# Reading the interface between a minibinder and NapF

The target is the ferredoxin-type protein NapF from Gammaproteobacteria.

Target sequence: MSSSVTLSRRRLFKRDSQPLITLPWVSLEVDFIASCTRCEACVTACETNIIRHGDGGFPTIDFSQGECTFCQQCADACPEPIFDTTQTEPWPQQKVAVSQACLAHQGVYCRSCGELCEQEAISFKPGISSVPDINIADCTGCGACIAPCPTQAIAVIQTSEEDHV

Starting minibinder sequence: SEMEEIIEEVARVMREMAAMGDRLARIQLKMLRRRARSPEALRRIVSDLLRIARRQGYPRSIIRRIERIYERAERLAARQ

Modelled complex:
């Protein structure tokens, strides 16, 4: 059965739903699932080959294979009015967060993610915790910190727009 | 080296674009040196920059500078 027509029903069948990891510059005004035709033009266009065929045939990003370089080729390749390359944030609501798998939660000091983040969005507070502190406003969502993490403790999250009301 | 010279020229253009308010250029400037690890990688970086700058409608003086940088990067990568 095709999953694209019944996306709402698919969400009902999945007890442990994972957030959709979206492509950069997807417009906040667009329902990606409703608009994407699953043509895979973006998969072919990605220079770092991190866009892959995901659940239901929808494209998603596998940051274990690399990072987004913000080349905009995926947006340029898409024939549908899904992308807004005039927005300054590649991912206004898609960022990263640190889970309990982080070595710092186990008393082991690790700075790999902070050393790899060229945007300097990740900091470490002395005297409180060595757990990385990710500044969401500075995070671009590029995924550069994910693959090098020794315990795979860094995952994509979706942030909320409710604070903008 | 010629590769380092090209990287510095790309950085200068990205800084000018960032000074004009281009946040993407600021982000990409910070990533530039880690990404530019080979002549082929550098060629791809400049190709992407040129395509984006043309789409954004940057002044012809900036476009022509990126075009010249691209020609140098292309020649360097071809020597591999």
């Amino acid at each position: 059965m095709s999953s694209s027509v019944t996306l709402s029903r698919r969400r009902l069948f999945k007890r442990d739903s994972q957030p959709l990891i979206t492509l950069p510059w997807v417009s906040l005004e667009v329902d990606f699932i409703a608009s994407c035709t699953r043509c895979e033009a973006c998969v072919t266009a990605c220079e770092t080959n991190i866009i892959r065929h995901g659940d239901g045939g929808f494209p998603t990003i596998d940051f274990s294979q690399g990072e987004c370089t913000f080349c905009q080729q995926c947006a340029d390749a898409c024939p549908e009015p899904i992308f807004d390359t005039t927005q300054t944030e590649p991912w206004p609501q898609q960022k990263v967060a640190v889970s309990q798998a982080c070595l710092a939660h186990q008393g082991v000091y690790c700075r790999s993610c902070g050393e790899l983040c060229e945007q300097e969005a990740i900091s470490f507070k002395p005297g409180i915790s060595s757990v990385p502190d990710i500044n969401i406003a500075d995070c671009t969502g590029c995924g550069a910190c994910i693959a090098p993490c020794p315990t795979q403790a860094i995952a994509v999250i979706q942030t909320s727009e409710e604070d903008h009301v | 080296s010629e590769m380092e010279e090209i990287i510095e020229e790309v950085a200068r253009v990205m800084r000018e674009m960032a000074a004009m308010g281009d946040r993407l250029a600021r982000i990409q400037l910070k990533m530039l040196r880690r990404r530019a690890r080979s002549p082929e990688a550098l060629r791809r970086i400049v190709s992407d920059l040129l395509r984006i700058a043309r789409r954004q409608g940057y002044p012809r003086s900036i476009i022509r500078r990126i075009e010249r940088i691209y020609e140098r990067a292309e020649r360097l990568a071809a020597r591999q």

The structures and effects on binding described here are a prediction model's presumably sensible guesses, and none has been measured.

## Polar side chains of binder helices 2 and 3

The first variant, p.Lys30Gln, changes a helix 2 lysine that rests against target Glu118 and Gln119. It is predicted to impair binding. Gln30 only grazes those residues, so the lysine's reach, and perhaps its positive charge beside a glutamate, seem to matter.

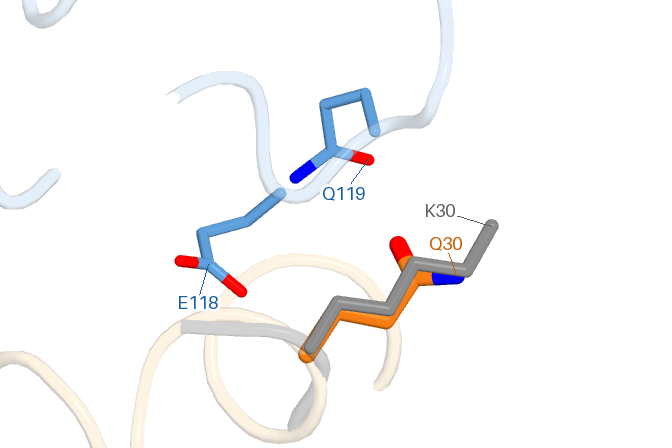
The p.Lys30Gln change, with the old side chain in gray, the new one in orange, and target Glu118 and Gln119 in blue. Here and below, any dashes link polar atoms that lie close in one sampled model; the text follows the consensus of the predictions, so the two can differ.

On helix 3, p.Arg55Tyr replaces an arginine that forms a salt bridge with target Asp76. This variant underperforms the starting design by a wide margin in silico. The binder can no longer be placed reliably, plausibly because a neutral ring cannot stand in for the charge pair.

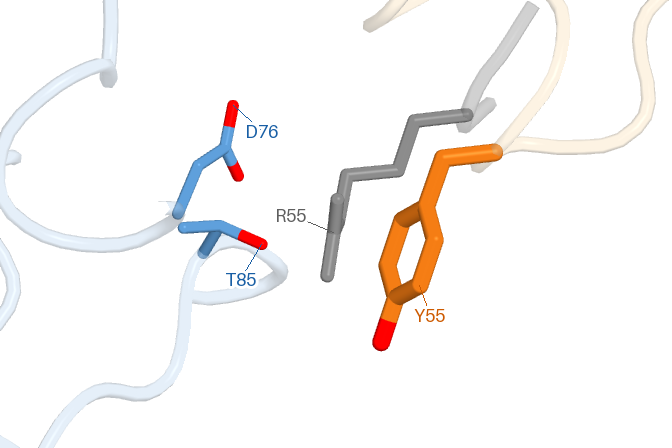
The p.Arg55Tyr change beside target Asp76 and Thr85.

With p.Gln28Phe, an aromatic ring replaces a helix 2 glutamine that hydrogen-bonds to the backbone of target Thr69 and Phe70. Binding is predicted to be severely impaired, and no dependable pose emerges. Phenylalanine offers that backbone no hydrogen bond and may also be too bulky.

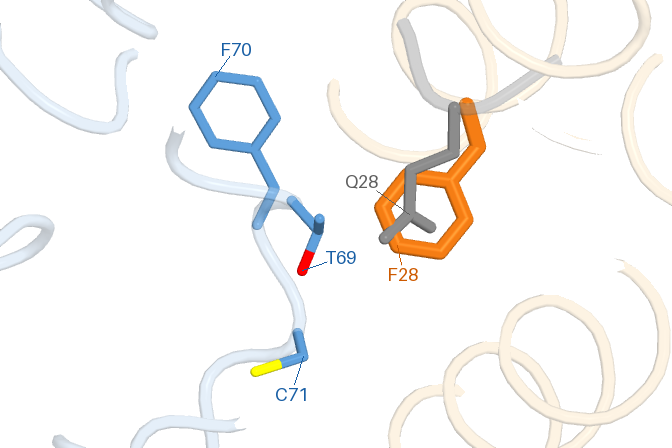
The p.Gln28Phe change with target Thr69, Phe70 and Cys71.

Near the start of helix 2, p.Arg23Leu alters a residue that lies against target Thr88 and pairs with Glu89. The variant performs about as well as the starting design in silico and is not kept. Leu23 still touches target Thr88, which suggests that the lost salt bridge contributes little.

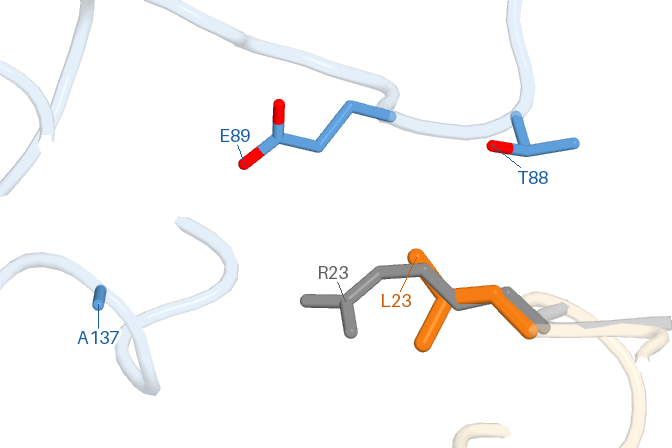
The p.Arg23Leu change near target Thr88, Glu89 and Ala137.

The p.Lys30Ile variant puts a branched hydrophobe where the lysine meets target Glu118 and Gln119. It underperforms in silico. Ile30 touches only Glu118, and hydrogen bonds disappear between binder Ile27 and target Gln119 and between binder Gln28 and target Thr69, although binder Arg55 gains contact with target Thr85. Both replacements at position 30 are shorter and uncharged, so length and charge remain equally plausible explanations.

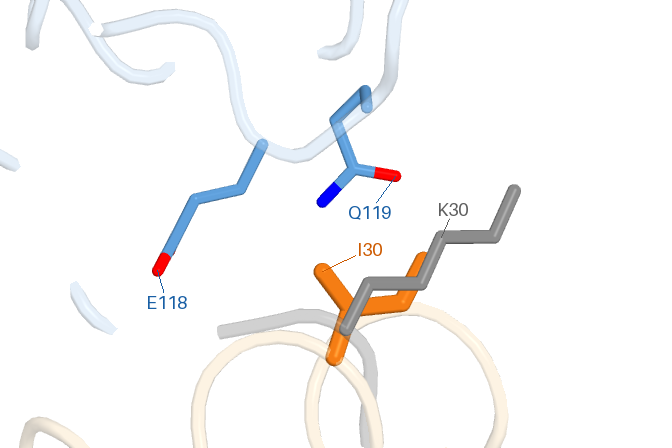
The p.Lys30Ile change beside target Glu118 and Gln119.

## Helix 2 against target Thr69 and Phe70

Still on the starting design, p.Ile27Leu changes a residue that nestles against target Phe70, Gln119 and Thr140, with a backbone hydrogen bond to Gln119. The swap is predicted to impair binding. Leu27 keeps target Phe70 and Thr140 and reaches Pro90, but loses Gln119 entirely. Binder Met31 and Arg55 pick up target Thr69 and Thr85, respectively, without making up the difference. The site appears sensitive to where the side chain branches.

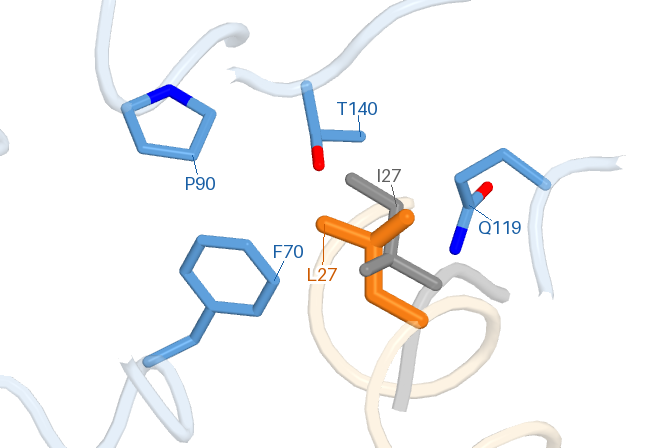
The p.Ile27Leu change among target Phe70, Pro90, Gln119 and Thr140.

Next, p.Ile27Phe brings a larger hydrophobe to the same spot between target Phe70, Gln119 and Thr140. It underperforms heavily in silico. The binder's placement becomes uncertain, perhaps because the ring cannot fit the space that isoleucine fills.

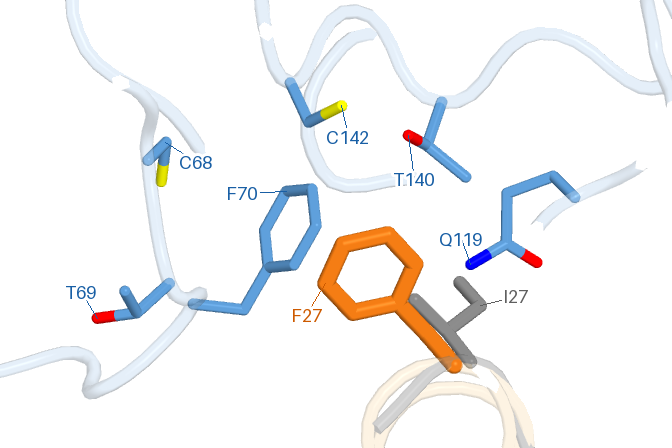
The p.Ile27Phe variant laid onto the earlier pose, with target residues including Phe70, Gln119 and Thr140.

Farther along helix 2, p.Arg35His shortens a side chain that leans on target Thr69. The change is predicted to impair binding sharply. There is no trustworthy pose to inspect, and the arginine's modest contact does not explain so large an effect.

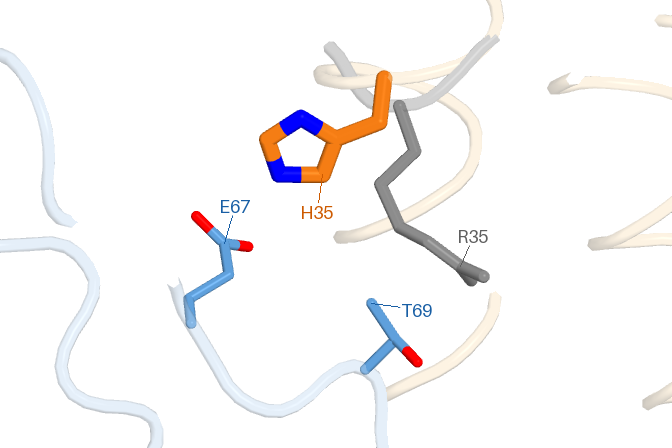
The p.Arg35His variant laid onto the earlier pose, beside target Glu67 and Thr69.

In p.Ile27Glu, an acid replaces the isoleucine touching target Phe70, Gln119 and Thr140. This greatly underperforms the starting design in silico, leaving the binding mode unresolved. Burying a carboxylate against an aromatic ring probably costs hydration that nothing here repays.

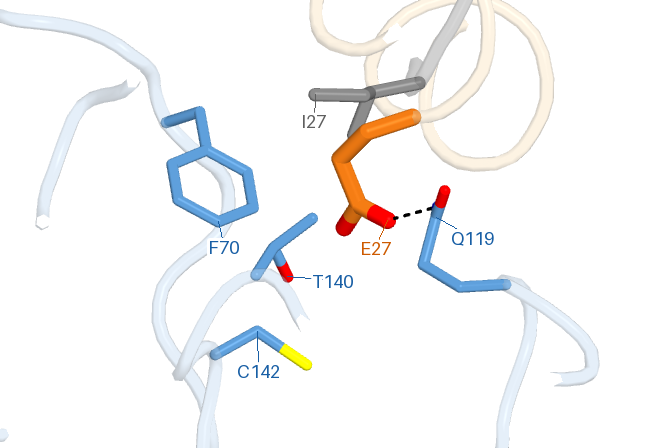
The p.Ile27Glu change with target Phe70, Gln119, Thr140 and Cys142.

## Around target Phe70 to Asp76

On helix 3, p.Asp48Val replaces an aspartate that touches target Cys71, hydrogen-bonds to Gln73 and sits near the like charge of Glu47. The variant underperforms in silico. Val48 retains only the Cys71 contact, so any relief from charge repulsion is apparently outweighed by losing the polar interaction.

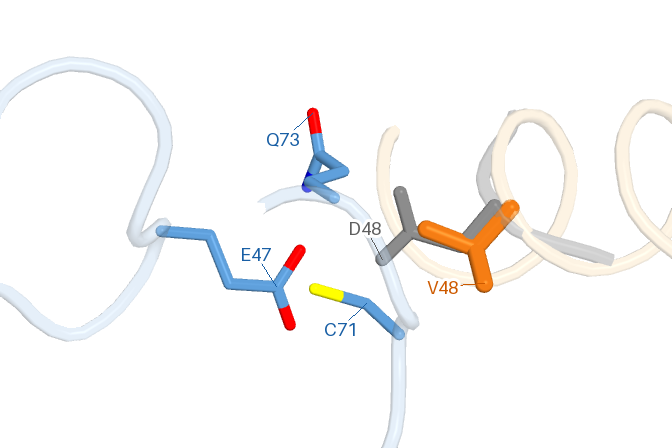
The p.Asp48Val change beside target Glu47, Cys71 and Gln73.

The p.Asp48Asn variant turns that same acid, next to target Glu47, Cys71 and Gln73, into an amide. It is predicted to improve binding and becomes the best design so far. Asn48 keeps the Cys71 contact and the hydrogen bond to Gln73, and now hydrogen-bonds to Glu47 too. Read alongside valine, this suggests that removing the charge pays when hydrogen bonding is preserved. Asn48 is carried forward.

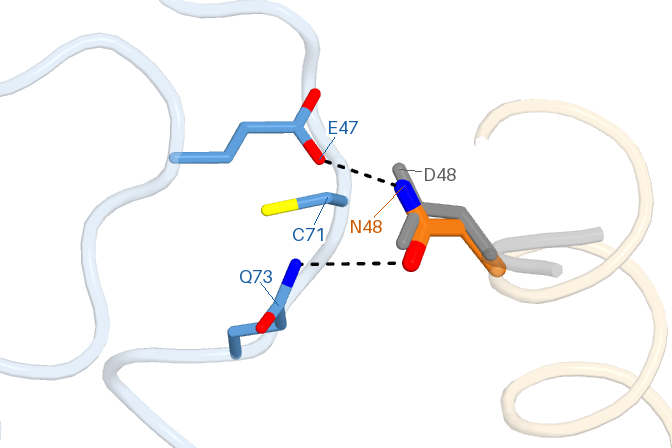
The p.Asp48Asn change beside target Glu47, Cys71 and Gln73.

On this new background, p.Ile27Gly removes the helix 2 side chain that meets target Phe70, Gln119 and Thr140. A large impairment of binding is predicted, with no reliable placement of the binder. Glycine probably leaves a hollow at the interface and may also loosen the helix.

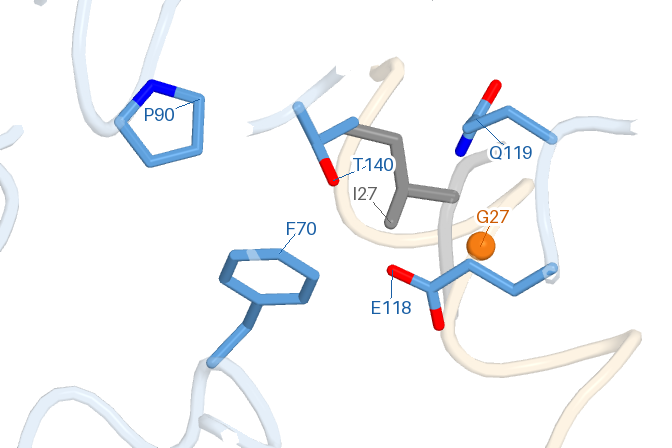
The p.Ile27Gly change among target Phe70, Pro90, Glu118, Gln119 and Thr140.

Back on helix 3, p.Arg51Trp replaces another arginine salt-bridged to target Asp76. The variant falls far short of the best design so far in silico. Trp51 lies against target Gln72 and Asp76, while binder Asn48 trades its hydrogen bond to target Glu47 for one to the Cys71 backbone. Ring packing seems a poor substitute for charge, as it did at binder position 55.

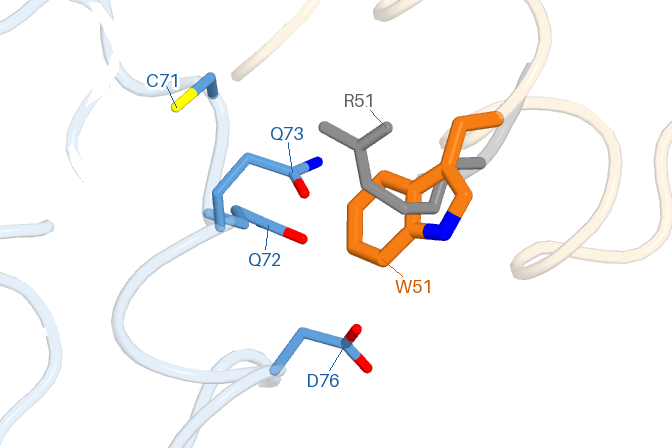
The p.Arg51Trp change with target Cys71, Gln72, Gln73 and Asp76.

## The acidic patch at target Glu67 and Glu118

The p.Arg35His change now returns with Asn48 in place, where binder Arg35 touches target Thr69 and also forms a salt bridge with Glu47. It outperforms the best design so far in silico and is carried forward. His35 contacts target Thr69 and Glu67, hydrogen-bonding to the latter. Binder Arg34 gains a hydrogen bond to the target Leu116 backbone, while binder Gln28 loses its own to Thr69.

The two histidine variants differ only at position 48, so that residue decides how this change fares. One possibility is that Arg35 offsets the repulsion between binder Asp48 and target Glu47, and becomes dispensable once position 48 is neutral.

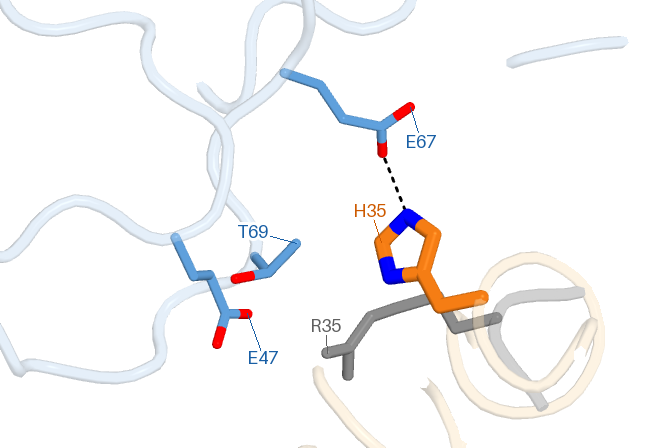
The p.Arg35His change with target Glu47, Glu67 and Thr69.

Next door, p.Arg34Asp reverses the charge of a residue that forms salt bridges with target Glu67 and Glu118 and hydrogen-bonds to the Leu116 backbone. It is predicted to impair binding drastically. Asp34 makes no consistent contact and the binder adopts a different pose, most likely because the acidic patch now repels it.

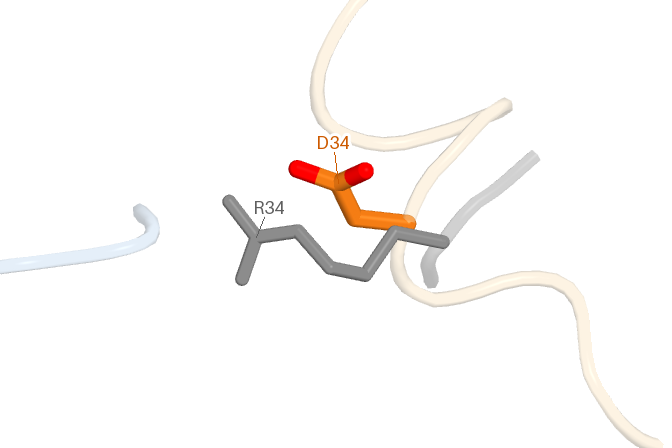
The p.Arg34Asp change, with the old binder laid onto the new pose and no target residue near enough to draw.

With p.Met31Arg, a positive charge replaces a helix 2 methionine resting on target Phe70. The variant underperforms in silico. Arg31 keeps that contact, forms salt bridges with target Glu67 and Glu118, and hydrogen-bonds to the Cys68 backbone. Binder Gln28 and His35 also gain hydrogen bonds, to target Thr69 and Glu118 respectively. However, binder Lys30 loses target Glu118, and binder Arg34 loses target Glu67 and Leu116. The new arginine appears to compete for partners that its neighbors already engage.

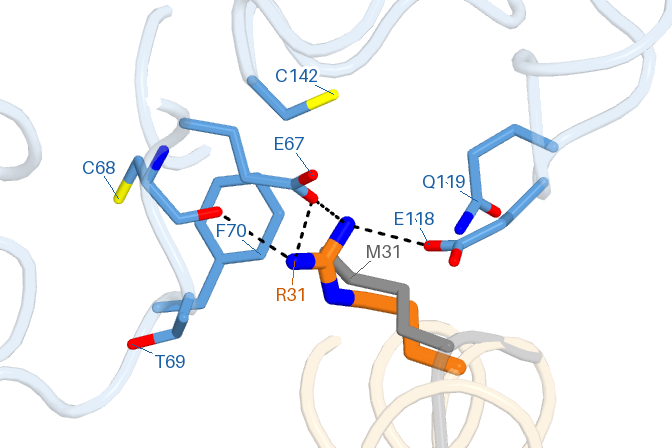
The p.Met31Arg change among target residues including Glu67, Cys68, Phe70 and Glu118.

## Contacts at target Glu47 and Phe70

On helix 3, p.Arg44Tyr changes an arginine lying against target Glu47. Binding is predicted to be strongly impaired, and the pose becomes doubtful. Positive charge near that glutamate may matter, but the contact alone does not account for the size of the loss.

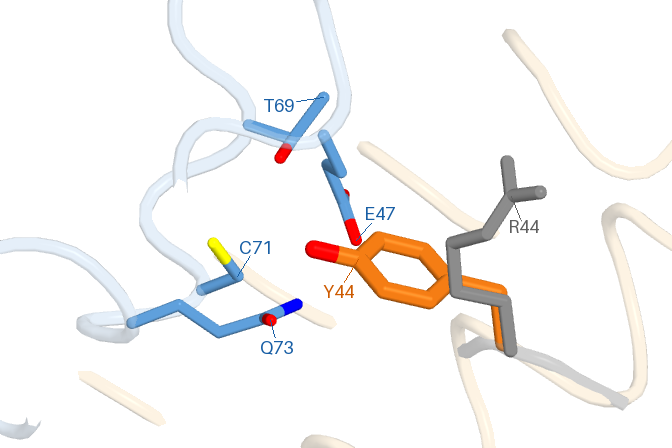
The p.Arg44Tyr variant laid onto the earlier pose, with target Glu47, Thr69, Cys71 and Gln73.

The p.Ile27Asp variant places a short acid where isoleucine contacts target Phe70, Gln119 and Thr140. It badly underperforms the best design so far in silico and yields no convincing pose. As with glutamate, a charge probably suits this site poorly, and aspartate is also a weak helix former.

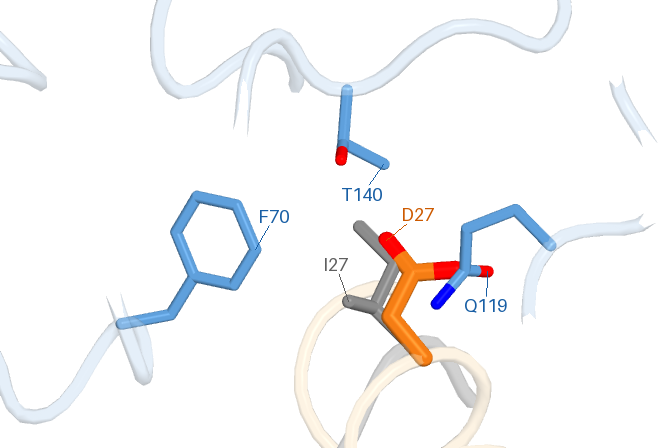
The p.Ile27Asp variant laid onto the earlier pose, with target Phe70, Gln119 and Thr140.

## The interface as a whole

The best design overall is p.Arg35His/p.Asp48Asn, which far outperforms the starting design in silico and has a confidently predicted interface.

Final sequence: SEMEEIIEEVARVMREMAAMGDRLARIQLKMLRRHARSPEALRRIVSNLLRIARRQGYPRSIIRRIERIYERAERLAARQ

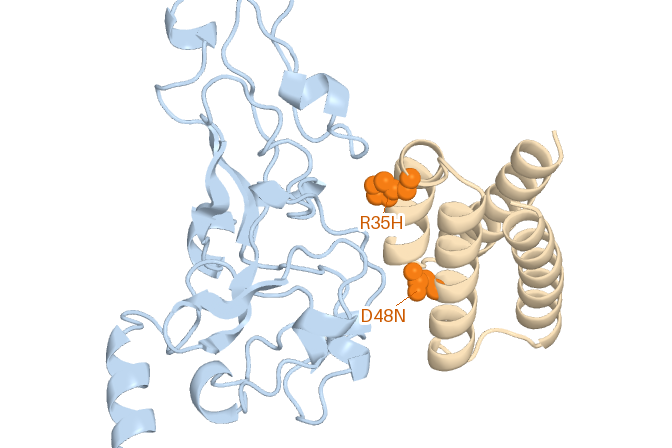
The final complex, with the target in pale blue, the binder in pale orange, and the p.Arg35His/p.Asp48Asn side chains as orange spheres.

The predictions favor a hydrophobic center on helix 2, where binder Leu24, Ile27 and Met31 gather around target Phe70. Leu24 is untested, but position 27 prefers isoleucine to its isomer leucine, and greatly prefers it to phenylalanine, glycine or an acid. Beside it, binder Gln28 supplies an amide for the target backbone.

Around that center, they favor long, positive side chains facing the target's acids: binder Lys30 near Glu118, Arg34 at Glu67 and Glu118, Arg44 at Glu47, and Arg51 and Arg55 at Asp76. Binder Arg23 is more forgiving and tolerates leucine. Position 48 does best with a neutral hydrogen-bonding asparagine, and position 35 with histidine, but only once that asparagine is present.

The models argue against aromatic rings in place of the polar contacts at binder positions 28, 44, 51 and 55, against acids facing the target's glutamates, and against an extra arginine at position 31, whose new contacts come at its neighbors' expense.